# Engineering a nanobody against mouse group 10 secretory phospholipase A2

A phenylalanine in a loop near the C terminus of mouse group 10 secretory phospholipase A2 offers a binder a broad, nonpolar ring to pack against. The starting nanobody surrounded it with residues from both its framework and its complementarity-determining regions (CDRs). All structures and binding effects described here were computed, and experiments might show otherwise.

Target sequence: GLLELAGTLDCVGPRSPMAYMNYGCYCGLGGHGEPRDAIDWCCYHHDCCYSRAQDAGCSPKLDRYPWKCMDHHILCGPAENKCQELLCRCDEELAYCLAGTEYHLKYLFFPSILCEKDSPKCN

Starting nanobody: QLQLVESGGGLVQAGGSMRLSCAASGSLIIYMTGWHRQAPGKQRELVAAIIFDDTIYDDSVKGRFTISRDNTKNTVYLQMNSLKVEDTAVYYCARKLLGEAGSPIYWGQGTQVTVSS

Here is the predicted structure of the unmutated complex.
Amino acid sequence: GLLELAGTLDCVGPRSPMAYMNYGCYCGLGGHGEPRDAIDWCCYHHDCCYSRAQDAGCSPKLDRYPWKCMDHHILCGPAENKCQELLCRCDEELAYCLAGTEYHLKYLFFPSILCEKDSPKCN
Amino acid sequence: QLQLVESGGGLVQAGGSMRLSCAASGSLIIYMTGWHRQAPGKQRELVAAIIFDDTIYDDSVKGRFTISRDNTKNTVYLQMNSLKVEDTAVYYCARKLLGEAGSPIYWGQGTQVTVSS
């Protein structure tokens, strides 16, 4: 759920989860268009991961899953079902993706009107 | 309808301090607030933002500018210290309601800050 998403991002760093609340075309709620930078691509792929989990019957924003923060690393599990494993992996991948990025403040407050109508396909 | 009123701008000498205020007329809902500036001939740029209690700053203002919020007054402040001539700009308050893609960004009318050498 969103609690675990915020926790996992906070575990790895390098910045507060709030830095991603409205960043680029994909970080935050939904999105469309070409991702603006590496952070936005991380968020795009995470949106795709959540979409796959939803197709499998999971509720990414609400479903709880077990995990631990160990020295800035995420340890998923032990999972009791498929959704817990899938959702923890989605959030883990996002956290590590974001950790390797440069933050471009110009994309915070990015207007959605500047995001193209078409999106790359999820793979 | 959310209306934003900036105040506190003016003329200040380099090395001086100034505090800008951004008061909102509407109810508080989950939102983010940012201070942007636009120098002559340049694009408008975000210099500081606050989301709940978390703050984010442009590198050019880190350690000199502080954004803060008083929820009882529905007001966001920008404290600007150690001002430089390059901080001269029109400063705009902006707010965005969170929770829905495509929600608009509300802009104030701006307040001029002029830093003289």
């Amino acid at each position: 759920g969103l609690l675990e998403l915020a926790g996992t991002l906070d575990c790895v760093g390098p910045r507060s989860p709030m830095a991603y609340m409205n960043y680029g075309c994909y970080c935050g709620l939904g999105g469309h268009g070409e991702p603006r930078d590496a952070i936005d691509w991380c968020c795009y792929h995470h949106d795709c991961c959540y979409s796959r989990a939803q197709d499998a019957g999971c509720s990414p924003k609400l479903d709880r899953y077990p995990w631990k923060c160990m020295d800035h690393h995420i340890l998923c599990g032990p999972a009791e079902n498929k959704c817990q494993e899938l959702l923890c992996r989605c959030d883990e991948e996002l956290a590590y993706c974001l950790a390797g990025t440069e933050y471009h403040l110009k994309y915070l407050f990015f207007p959605s009107i500047l995001c193209e109508k078409d999106s790359p396909k999820c793979n | 309808q959310l209306q934003l009123v900036e105040s506190g701008g003016g003329l200040v000498q380099a090395g001086g301090s100034m505090r800008l205020s951004c008061a909102a007329s509407g109810s508080l809902i989950i939102y983010m607030t940012g201070w942007h500036r636009q120098a002559p001939g340049k694009q408008r740029e975000l210099v500081a933002a606050i989301i709940f209690d978390d703050t984010i700053y442009d590198d050019s203002v880190k350690g000199r500018f502080t954004i803060s919020r008083d929820n009882t007054k529905n007001t966001v402040y920008l404290q600007m210290n150690s001002l430089k001539v390059e901080d001269t700009a029109v400063y705009y308050c902006a707010r965005k309601l969170l929770g829905e893609a495509g929600s608009p960004i509300y802009w104030g009318q701006g307040t001029q800050v002029t830093v003289s050498s």

Residues are numbered sequentially along each chain, not by an antibody convention. The target's phenylalanine, Phe109, lay against binder residues Met32, His36, Leu46, Lys96 and Ile105. CDR2 met the target's Ser16 and its helical residues Met18, Ala19 and Leu105, while CDR3 reached target Met21 and Asn22. This nanobody served as the first lead.

## Design 1: Ile56Leu, Glu100Tyr and Gly102Asp

Carrying Ile56Leu, Glu100Tyr and Gly102Asp, the binder was predicted to bind better than the starting nanobody. In CDR3, Glu100 had only grazed target Leu29, whereas Tyr100 packed against it and hydrogen-bonded through its backbone to target Asn22. Asp102 turned a faint contact with target Ser112 into a hydrogen bond. In CDR2, Leu56 kept target Ala19 but lost Leu105. No substitution could be credited alone, and all three passed into the current lead.

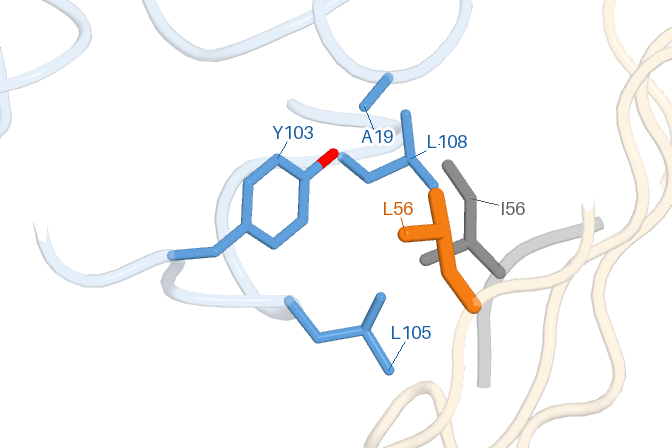
Ile56Leu near target Ala19, Tyr103, Leu105 and Leu108, with the old side chain gray, the new one orange and the target's residues blue. In every panel, a dashed line is a polar contact in that particular model; the text follows the consensus of the predictions, so the two can differ.

## Design 2: Asp54Leu

Checked computationally, Asp54Leu looked like an upgrade on the current lead. The CDR2 aspartate had hydrogen-bonded to target Ser16 and rested against Ser16 and Met18. Leucine gave up the bond but extended the packing to target Ala19, and binder Leu56 regained target Leu105. This largely nonpolar patch probably suited a hydrocarbon better than a charge. Leu54 was retained.

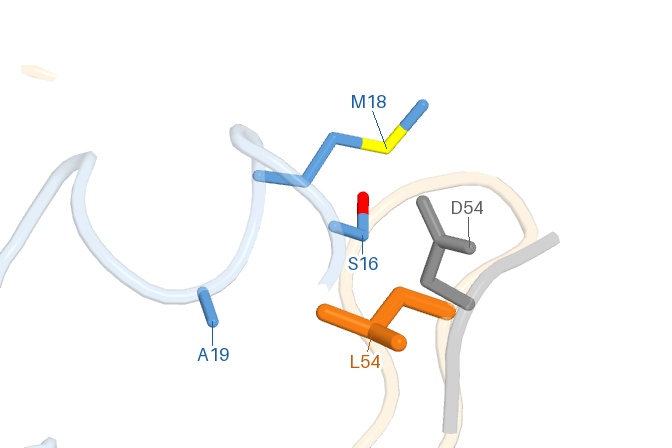
Asp54Leu beside target Ser16, Met18 and Ala19.

## Design 3: Thr33Tyr

The predicted effect of Thr33Tyr on binding, judged against the current lead, was neutral. Threonine and tyrosine at this CDR1 position both merely brushed target Phe109. Binder Lys96 gained a hydrogen bond to the backbone of target Phe110, without evident benefit, and the lead was unchanged.

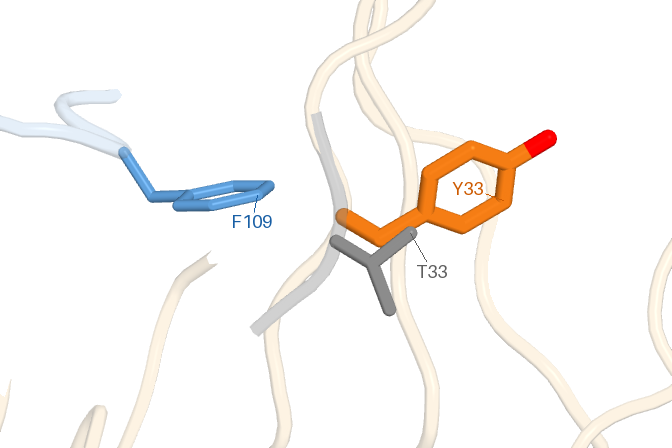
Thr33Tyr beside target Phe109.

## Design 4: Asp58Lys

With Asp58Lys, the nanobody was expected to bind like the current lead. Either side chain at this CDR2 position made only marginal contact with target Leu105, which may explain why reversing the charge mattered so little. Asp58 stayed.

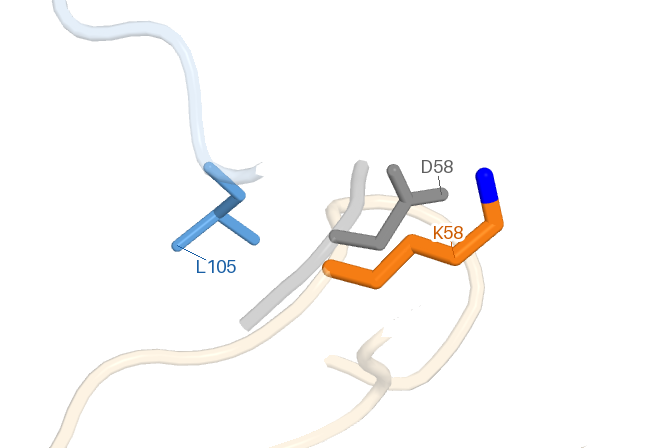
Asp58Lys beside target Leu105.

## Design 5: Met32Gln, Asp58Phe and Ala94Asp

In the model, Met32Gln, Asp58Phe and Ala94Asp together looked like a severe downgrade. In the current lead, Met32 of CDR1 lay against target Asn22, Leu108 and Phe109, Ala94 of CDR3 met the same phenylalanine, and Asp58 skimmed target Leu105. The variant could not be placed reliably, so its contacts were unknown. Polar groups beside the aromatic ring were a plausible but unproven cause. All three substitutions were discarded.

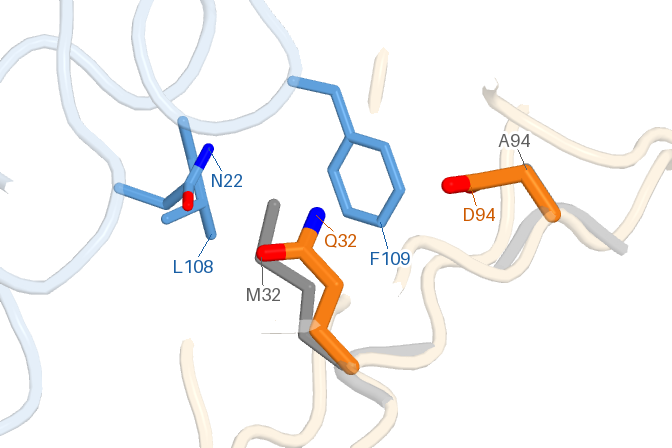
Met32Gln and Ala94Asp laid onto the earlier design's pose, with target Asn22, Leu108 and Phe109.

## Design 6: Ala101Leu

Relative to the current lead, the computed effect of Ala101Leu was an improvement. The CDR3 alanine had scarcely reached target Asn22, Leu29 and Ser112. Leucine packed against target Asn22 and the loop of Tyr26, Cys27, Gly28 and Leu29, and formed a main-chain hydrogen bond with that Leu29. The larger side chain apparently filled space that alanine had left open. Although binder Leu56 lost target Leu105, this design became the current lead.

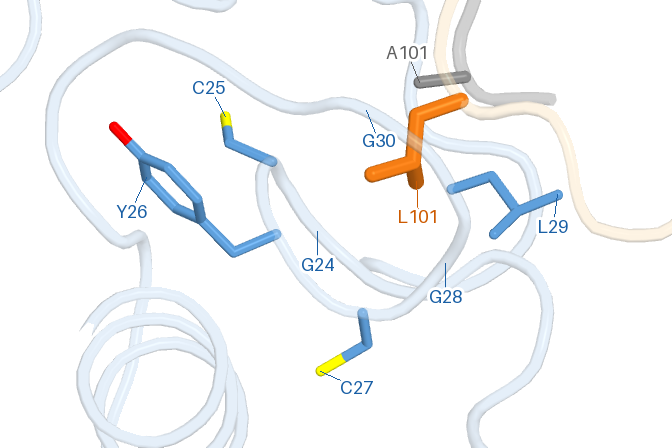
Ala101Leu with the target segment from Gly24 to Gly30.

## Design 7: Lys96Gln

Bearing Lys96Gln, the binder was predicted to match the current lead. Glutamine preserved the CDR3 lysine's packing against target Asn22 and Phe109 and added a hydrogen bond to that asparagine, as did the backbone of binder Leu97. The positive charge therefore seemed dispensable, but with no clear gain Lys96 remained.

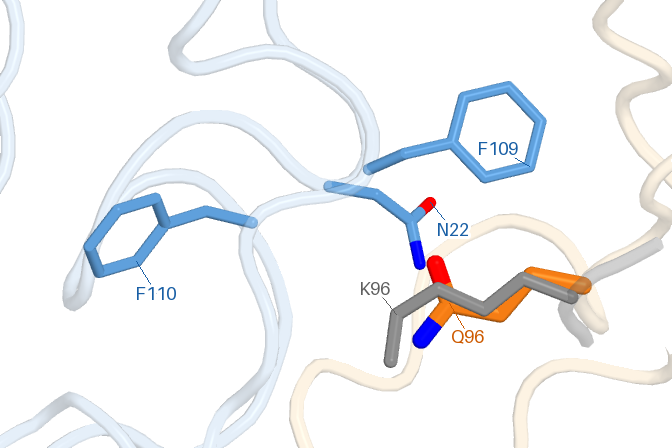
Lys96Gln with target Asn22, Phe109 and Phe110.

## Design 8: Lys96Phe

When modelled, Lys96Phe appeared far worse than the current lead. Lysine had spanned target Asn22 and Phe109, whereas the variant yielded no trustworthy binding arrangement. A rigid, bulky ring perhaps could not fit where flexible lysine and glutamine had. The substitution was rejected.

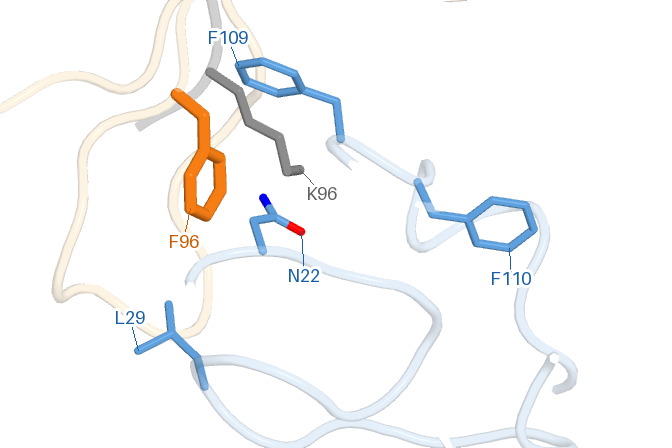
Lys96Phe with target Asn22, Leu29, Phe109 and Phe110.

## Design 9: Leu54Phe, Tyr57Phe and Leu101Ser

The joint effect of Leu54Phe, Tyr57Phe and Leu101Ser was a reduction in predicted binding. In CDR2, Phe54 met the same target residues as leucine, and position 57 still only grazed target Leu105. Ser101 hydrogen-bonded to the backbone of target Leu29 but lost leucine's packing along that loop. Elsewhere, binder Ile105 gained target Pro111, and binder Ile51 lost target Leu108. The missing packing at 101 was the likeliest cause, although it was not isolated. The current lead stood.

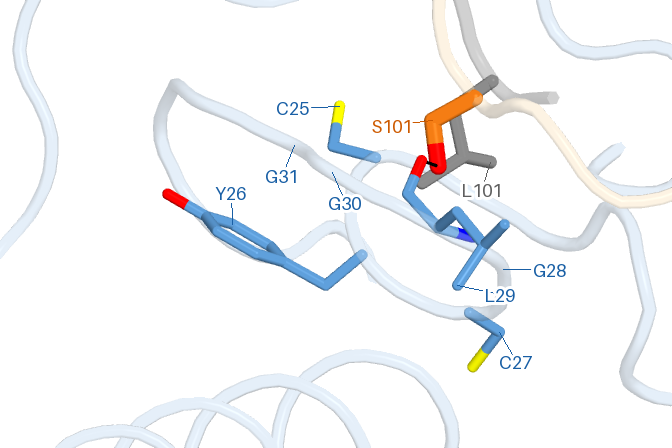
Leu101Ser with the target segment from Cys25 to Gly31.

## Design 10: Lys96Asn

Carrying Lys96Asn, the nanobody was predicted to bind far worse than the current lead. Asparagine still touched target Phe109 but no longer reached Asn22. Because glutamine, just one methylene longer, had been tolerated, the position appeared to need enough length to span both target residues. Lys96 was kept.

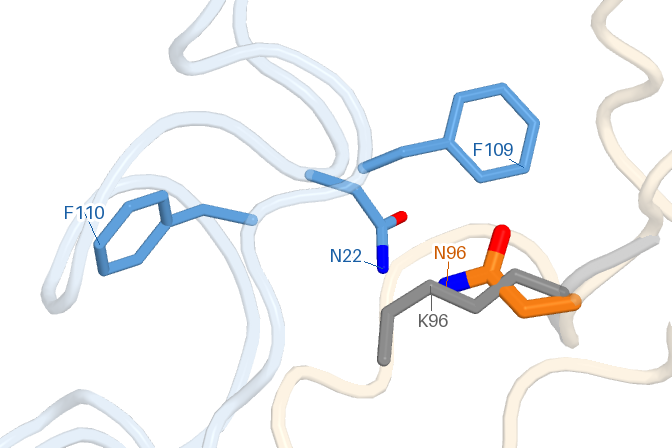
Lys96Asn with target Asn22, Phe109 and Phe110.

## Design 11: Asp102Leu

Checked computationally, Asp102Leu made no appreciable difference. In the current lead, Asp102 of CDR3 now hydrogen-bonded to target His32, whereas leucine made only glancing contact with target Leu29, His32 and Ser112. That bond seemed to contribute little, as is common where water competes for polar groups. Asp102 stayed.

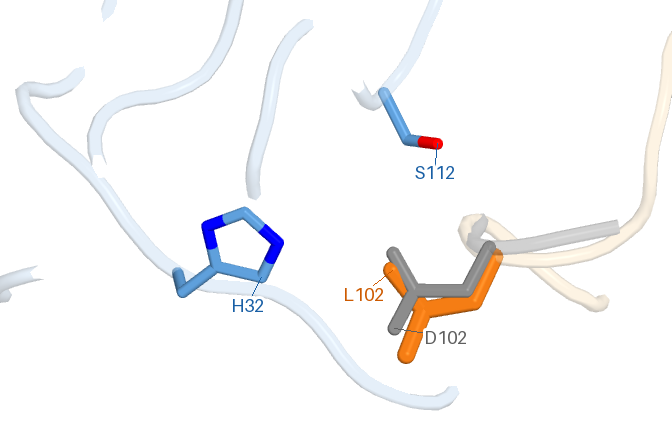
Asp102Leu with target His32 and Ser112.

## Design 12: Gly34Tyr, Leu56Glu and Leu98Val

Judged against the current lead, Gly34Tyr, Leu56Glu and Leu98Val caused a large reduction in modelled binding. Tyr34 in CDR1 packed against target Phe109, which glycine had hardly touched. Leu56 had by now settled against target Tyr103, but Glu56 lay against the target's nonpolar Leu105 and Leu108. Val98 in CDR3 kept target Met21, which binder Phe52 also reached.

Meanwhile, binder Met32 and Leu46 lost target Leu108, and binder His36 lost target Phe109. The tyrosine may have crowded these neighbors, or the carboxylate may have been poorly accommodated among leucines. None of the three was retained.

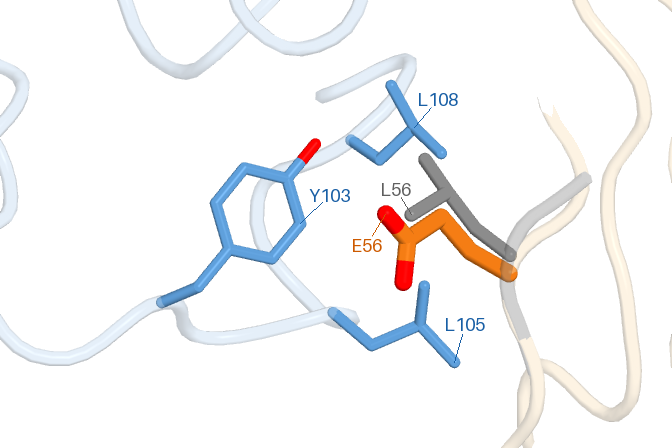
Leu56Glu with target Tyr103, Leu105 and Leu108.

## Design 13: Thr33Trp

With Thr33Trp, the binder was expected to perform like the current lead. Tryptophan, like threonine and tyrosine, only skimmed target Phe109, suggesting that bulk here was not directed into the interface. Binder Ile105 picked up target Pro111, but the lead did not change.

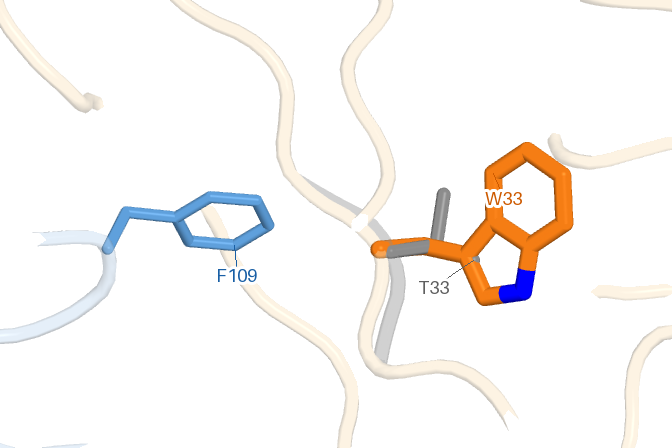
Thr33Trp beside target Phe109.

## Design 14: Thr33Trp, Tyr57Met and Tyr100Lys

In the model, Thr33Trp, Tyr57Met and Tyr100Lys came out level with the current lead. Positions 33 and 57 remained peripheral. Lys100 lost tyrosine's packing against target Leu29 but kept the backbone hydrogen bond to target Asn22, hinting that the ring was not essential. Binder Asp102 lost its bond to target His32, while binder Ile105 gained target Pro111. The set was not adopted.

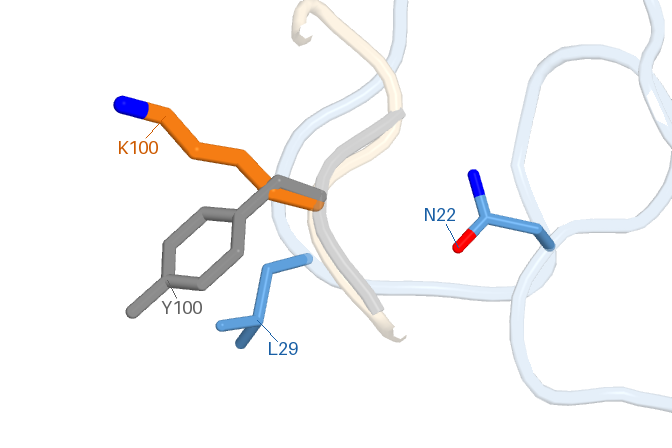
Tyr100Lys with target Asn22 and Leu29.

## Design 15: Tyr57Phe

The predicted effect of Tyr57Phe alone was neutral. With or without its hydroxyl, the ring scarcely met target Leu105, and binder Ile105 again reached target Pro111. This suggested that the loss in design 9 arose from its other substitutions. The current lead kept Tyr57.

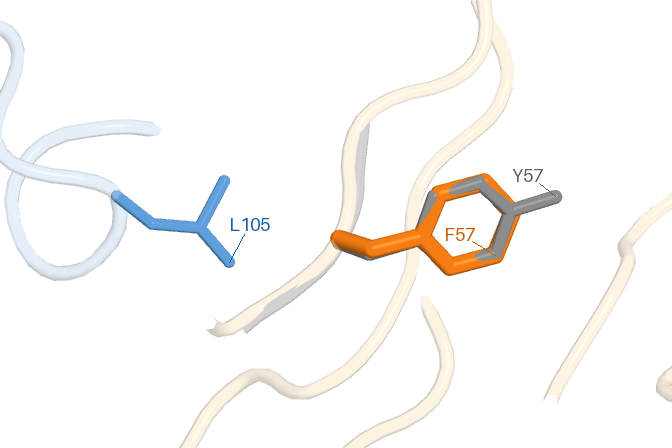
Tyr57Phe beside target Leu105.

## Design 16: Gly99Tyr, Tyr100Leu and Ile105Leu

Carrying Gly99Tyr, Tyr100Leu and Ile105Leu, the binder was predicted to bind far worse than the current lead. In CDR3, the Gly99 backbone had hydrogen-bonded to target Asn22 and Leu29, Tyr100 had engaged the same pair, and Ile105 had rested on target Phe109. None of the replacements held a stable contact. Binder Met32 also lost target Asn22 and Leu108, and binder His36 lost target Phe109, although binder Leu56 regained target Leu105. Glycine may have allowed a loop shape that tyrosine could not adopt, but the substitutions were not tested separately. All were discarded.

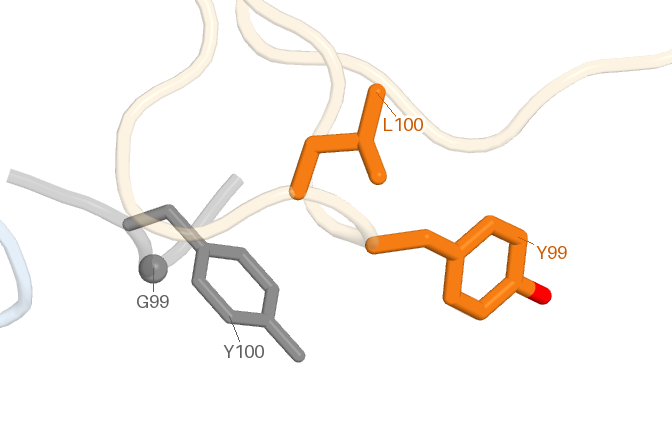
Gly99Tyr and Tyr100Leu, with the old binder laid onto the new pose and no target residue close enough to be drawn.

## What the target wants from a binder

The best design overall was design 6, which combined Asp54Leu, Ile56Leu, Glu100Tyr, Ala101Leu and Gly102Asp. Its interface was modelled with confidence, and it was predicted to bind far better than the starting nanobody.

Final sequence: QLQLVESGGGLVQAGGSMRLSCAASGSLIIYMTGWHRQAPGKQRELVAAIIFDLTLYDDSVKGRFTISRDNTKNTVYLQMNSLKVEDTAVYYCARKLLGYLDSPIYWGQGTQVTVSS

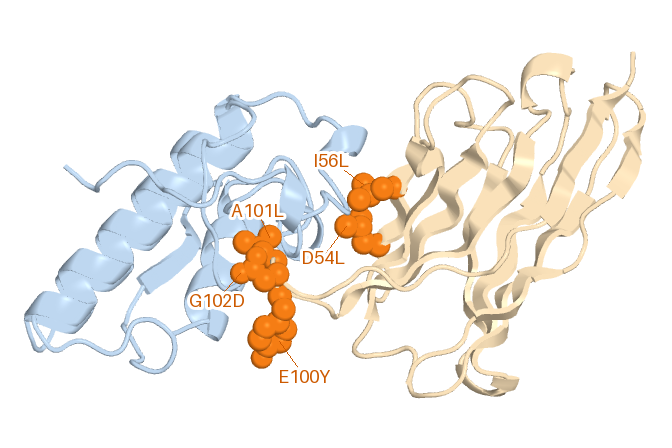
The whole final complex, with the target pale blue, the binder pale orange and the side chains that differ from the start as orange spheres.

The predictions favored preserving the packing around target Leu108 and Phe109, supplied by binder Met32, His36, Leu46 and Ile105. They favored leucine at binder position 54, facing target Met18 and Ala19, and at 101, against the target loop from Tyr26 to Leu29. Each leucine improved predicted binding on its own. Position 96 called for a long, flexible side chain, lysine or glutamine, spanning target Asn22 and Phe109. The favored CDR3 also made backbone hydrogen bonds from positions 99 to 101 to target Asn22 and Leu29.

The predictions argued against a short or aromatic residue at 96. Less certainly, because the substitutions came in groups, they disfavored new polar groups at binder positions 32, 56, 94 and 101, and bulky replacements for Gly34 or Gly99. Positions 33, 57, 58 and 102 tolerated the single substitutions tried but gained nothing from them.